Substitutions in a Minibinder for the Molybdopterin Synthase Catalytic Subunit

The target was the molybdopterin synthase catalytic subunit from Pseudomonadota: MNAPAASQRTDIRVQQADFDLSQELAALRAGDGRVGAVVSFVGTVRDLNEGAQVTEMELEHYPGMTEKALEDIVAQARARWPLYGVLVIHRVGPLQPLDQIVLVACSSAHRGEAFAACEFIMDYLKTDAPFWKKEQTPNGARWVDARSSDDSAKQKWANS

The starting design was a minibinder of 63 residues: MSLKEIFEKYEELGKNDEFLDEMLELWKKARKKAKKKGHSEEYLEEQDKKIEKIVKKHLKKNQ

All structures and binding effects described here were computed, and none was measured.

The first design carried I54V, in helix 3, and was predicted to associate with the target about as readily as the starting design. Isoleucine had rested against target A69 and D72, while valine, one carbon smaller, kept only A69, apparently at little cost. The starting design remained the parent sequence, meaning the best design so far and the basis for the next.

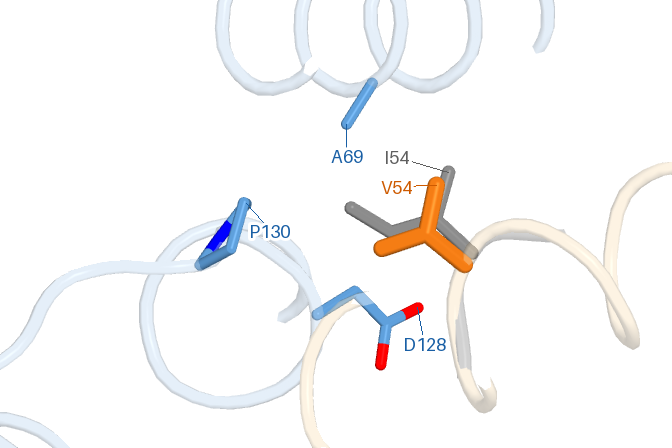
I54V near target A69, D128 and P130, with the old side chain in gray, the new one in orange and target residues in blue. Each close-up shows one of several predicted models, with close polar atoms joined by dashes; a bond that most other predictions lack is treated as absent in the text.

Introduced into the parent sequence, K50N produced a predicted loss in binding. This helix 3 lysine had lain along target D128 and P130 and hydrogen bonded to the backbone of A129. Asparagine was probably too short to do the same, and the binder could not be placed reliably.

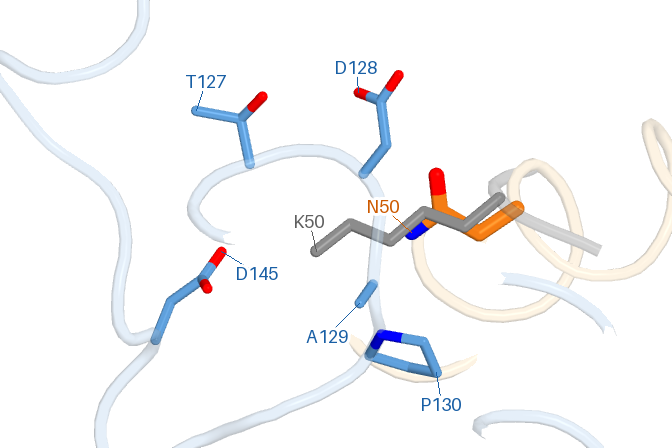
K50N overlaid on the parent complex, beside target D128, A129 and P130.

The computed effect of I54K on binding was unfavorable. Lysine might in principle have paired with target D72, but no dependable binding arrangement emerged. A branched, nonpolar side chain seemed better suited to the helical surface around target A69.

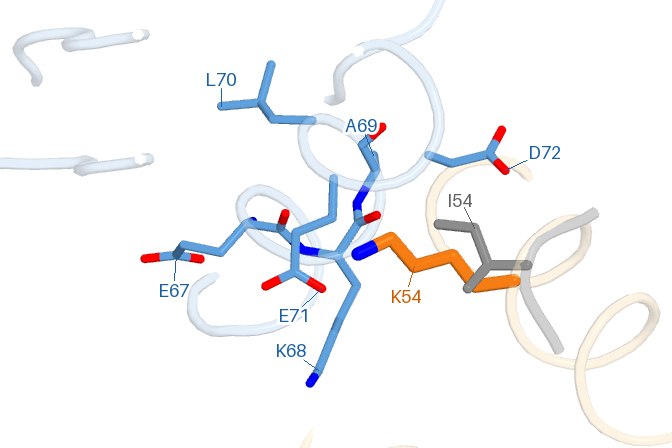
I54K overlaid on the parent complex, near target K68, A69 and D72.

With A30S in place, predicted binding fell. The alanine, in helix 2, had sat against target Y62. Serine left the binder's position uncertain, perhaps because its hydroxyl group was costly to remove from water beside the aromatic ring.

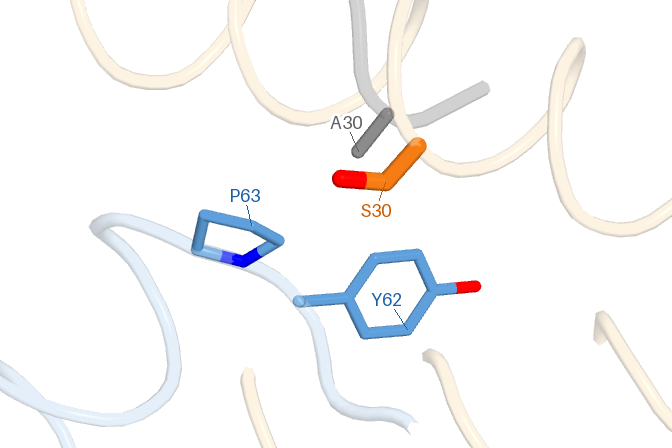
A30S beside target Y62 and P63.

The R31L design was modelled to associate about as readily as the parent sequence, which was retained. The helix 2 arginine had only grazed target Y62, whereas leucine met target T127 in a different binding arrangement. The tie therefore did not show that the two side chains were interchangeable.

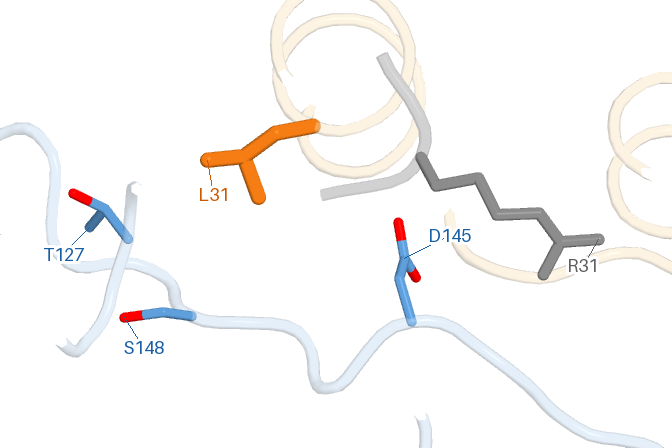
R31L near target T127, D145 and S148, with the parent binder superimposed.

Placing I54R in the parent sequence brought a loss in predicted binding. No reliable complex was obtained once the isoleucine against target A69 and D72 was gone. As with lysine, a long, positive side chain appeared to be a poor replacement, despite the nearby acid.

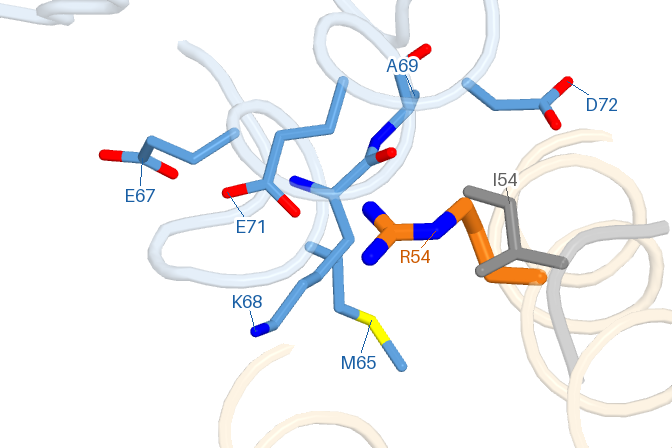
I54R overlaid on the parent complex, near target M65, A69 and D72.

For K50I, the predicted effect was unfavorable. Isoleucine offered hydrocarbon for target P130, but its side chain could not hydrogen bond to the backbone of target A129, and the binder found no convincing placement. Together with K50N, this suggested that both the reach and the charged tip of lysine mattered.

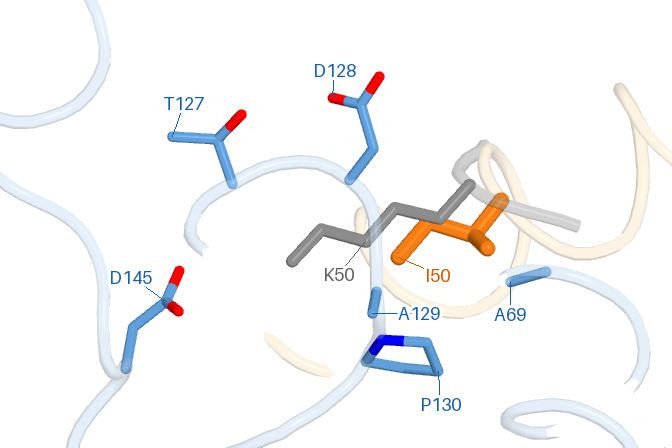
K50I overlaid on the parent complex, beside target D128, A129, P130 and D145.

With Y43A in place, computed binding rose sharply. The helix 3 tyrosine had pressed against target W132, while alanine only brushed W132 and W143. Elsewhere, binder R31 gained contact with target Y62, binder K33 reached target P63, and binder K37 formed a backbone hydrogen bond with target W143. Removing the bulky ring probably let the binder settle more closely. This design became the parent sequence.

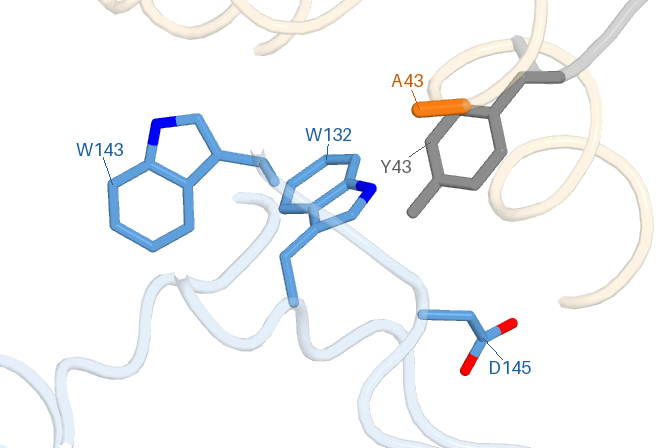
Y43A beside target W132, W143 and D145.

The H39I design was predicted to associate far less readily than this new parent. The histidine, in the loop between helices 2 and 3, had contacted target E60, W132 and W143. The binder now sat differently, with isoleucine against target V144, and leaving the two tryptophans plausibly contributed to the loss.

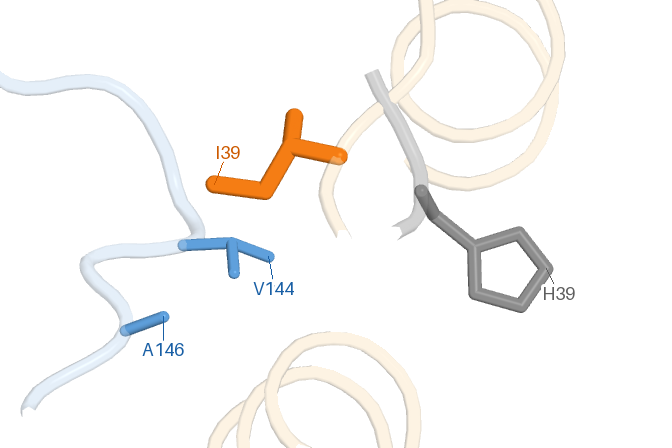
H39I near target V144 and A146, with the parent binder superimposed.

Introduced into the parent sequence, A30G produced a large predicted loss. The binder shifted, and glycine made no lasting contact in place of alanine's with target Y62. Glycine lacks a methyl group and tends to destabilize helices, so either property could have been responsible.

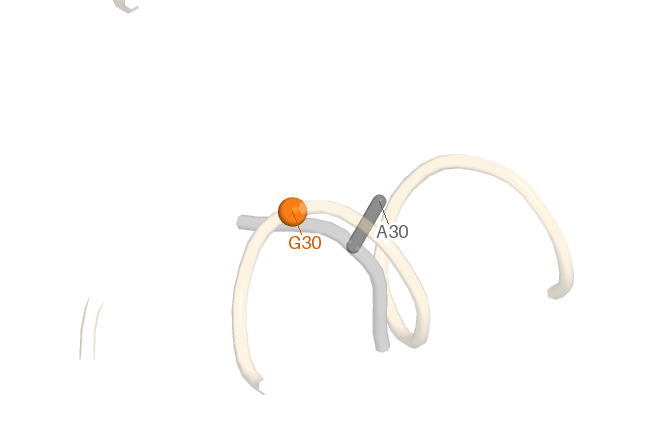
A30G with the parent binder superimposed and no target residue close enough to draw.

The computed effect of combining A30G and H39I was strongly unfavorable. In an altered arrangement, glycine had no stable partner, and isoleucine lay against target R147 rather than E60 and the tryptophans. Each substitution had been costly alone, and neither rescued the other.

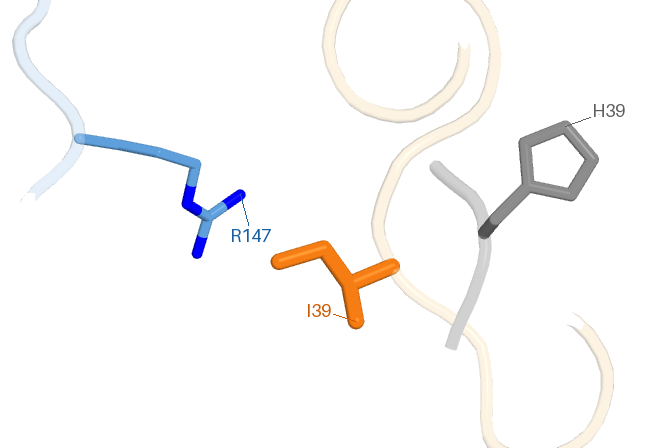
H39I in the design also carrying A30G, near target R147, with the parent binder superimposed.

With R31E in place, predicted binding fell steeply. Arginine lay against target Y62 in this parent, and the glutamate variant could not be positioned with confidence. Shortening the side chain may have removed that contact, and reversing its charge may have been unwelcome at a site bearing several acids.

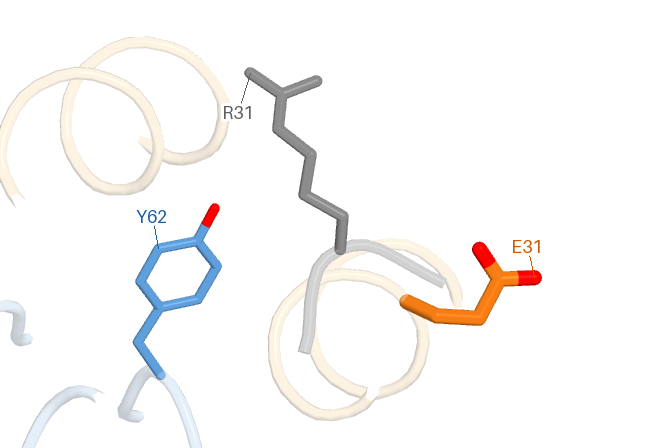
R31E overlaid on the parent complex, beside target Y62.

The H39W design was expected to associate far less readily than the parent sequence. Histidine's contacts with target E60, W132 and W143 gave way to a glancing touch on D145 as the binder moved. The larger ring system was probably difficult to accommodate beside the target's own tryptophans.

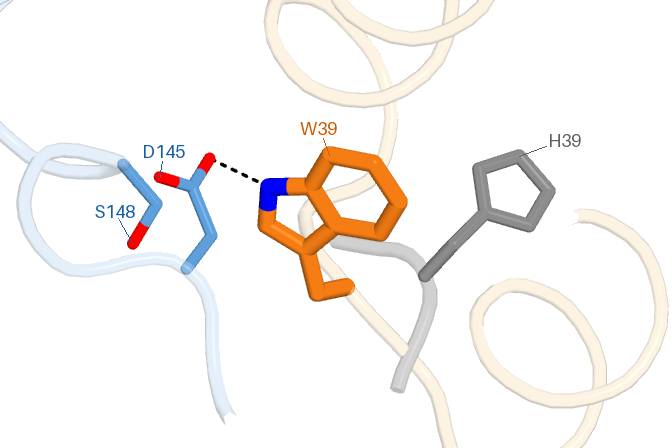
H39W near target D145 and S148, with the parent binder superimposed.

Introduced together, H39I and I54V produced a predicted gain in binding. Binder I39 gave up target E60 but held W132 and W143, while binder V54 kept target D72 and lost A69. Binder A43 gained a backbone hydrogen bond with target W132, and binder L44 and I51 reached target Y62 and P130, respectively, although binder K33 left target P63.

H39I alone had been strongly unfavorable, and I54V had been neutral in the starting design, so neither could take sole credit. The smaller valine may have let helix 3 sit in a way that accommodated I39, but the contacts did not establish this. Both substitutions were carried into the parent sequence.

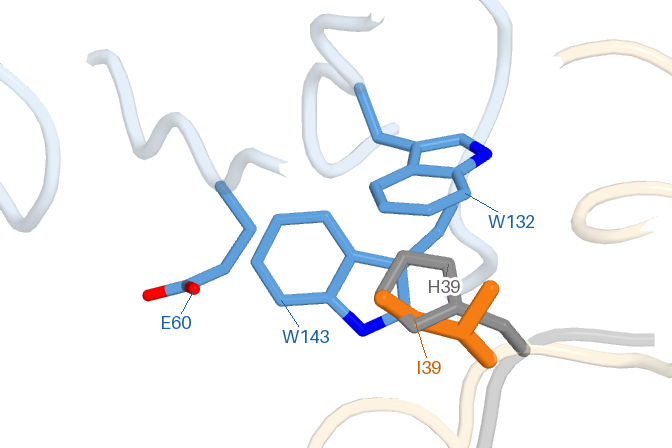
H39I in the design also carrying I54V, beside target E60, W132 and W143.

The modelled effect of L44P was strongly unfavorable. Leucine had bridged target Y62 and W132, whereas proline kept no consistent contact in a repositioned binder. Proline lacks a backbone amide hydrogen, so it may have distorted helix 3 as well as removing that nonpolar bridge.

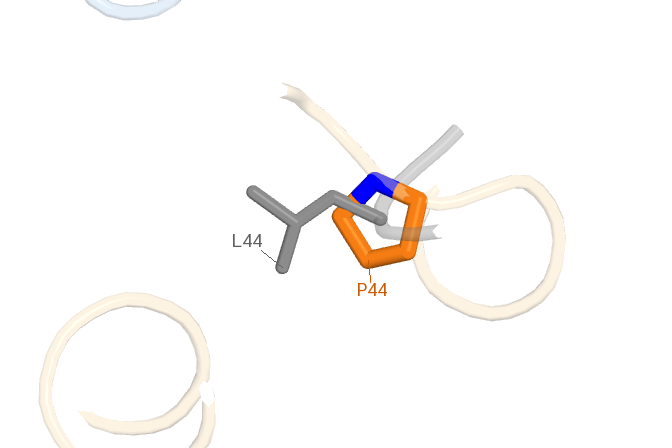
L44P with the parent binder superimposed and no target residue near enough to show.

With I39A in place, computed binding dropped sharply. Isoleucine had covered target W132 and W143, but alanine scarcely reached W143. Binder L26 gained contact with target M65, and binder L44 gained a backbone hydrogen bond with target Y62, yet these apparently could not make up for the lost packing at the loop.

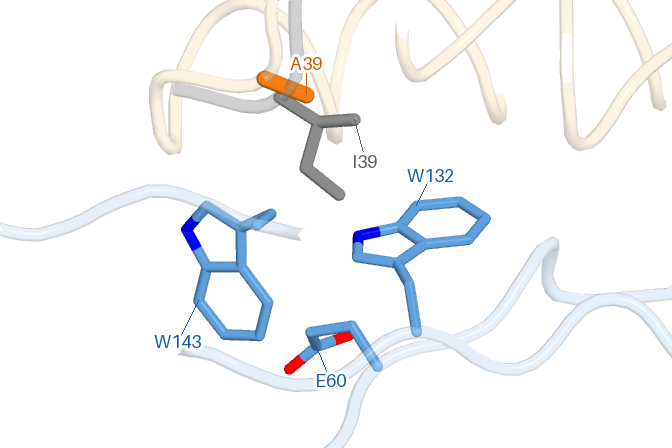
I39A beside target E60, W132 and W143.

The Q47A design was predicted to associate more readily than the parent sequence. The helix 3 glutamine had touched target Y62, P130 and W132 and hydrogen bonded to D145 and the backbone of F131. Alanine kept only Y62 and W132. The hydrogen bond from binder A43 to target W132 also disappeared, as did the contact of binder K50 with target T127.

These losses did not explain the gain. However, binder E46 no longer lay close to the like charge of target D145, and alanine favors helices and avoids burying a polar amide, any of which may have helped. Q47A was kept.

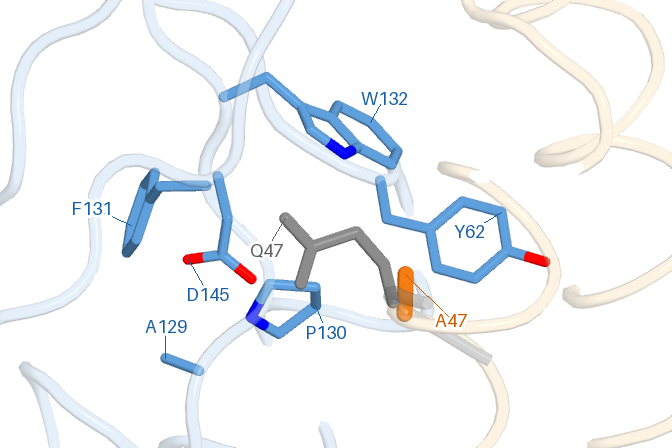
Q47A among target Y62, P130, F131, W132 and D145.

The best design overall combined H39I, Y43A, Q47A and I54V, and was predicted to bind far better than the starting design, with a confidently modelled interface. Its sequence was: MSLKEIFEKYEELGKNDEFLDEMLELWKKARKKAKKKGISEEALEEADKKIEKVVKKHLKKNQ

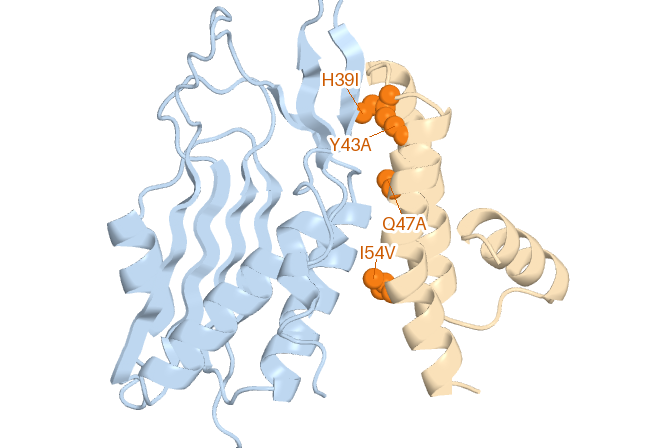
The final complex, with the target in pale blue, the binder in pale orange and the side chains from H39I, Y43A, Q47A and I54V as orange spheres.

The predictions favored a binder that fitted closely around target Y62, W132 and W143. This called for alanine at binder positions 30, 43 and 47, leucine at 44 to bridge target Y62 and W132, and arginine at 31 alongside target Y62. Loop position 39 suited a medium-sized side chain, either histidine or, when paired with V54, isoleucine. Nearby, binder M23, L26, W27 and I51 gave target M65 a nonpolar cover, although those positions were not varied.

The models also favored a branched, nonpolar residue at binder position 54 and lysine at 50, which reached the backbone of target A129 and formed a salt bridge with D145. Binder E22, K37, K53 and K57 paired with target K68, E60, D128 and D72, respectively, and binder W27 and D48 hydrogen bonded to target Y62, though none of these was tested by substitution.

The predictions argued against restoring tyrosine at binder position 43 or glutamine at 47, and against serine or glycine at 30, glutamate at 31, alanine or tryptophan at 39, proline at 44, shorter uncharged residues at 50 and long, positive residues at 54. Around this target's aromatic rings, predicted binding appeared to depend more on side chains of fitting size than on preserving every contact.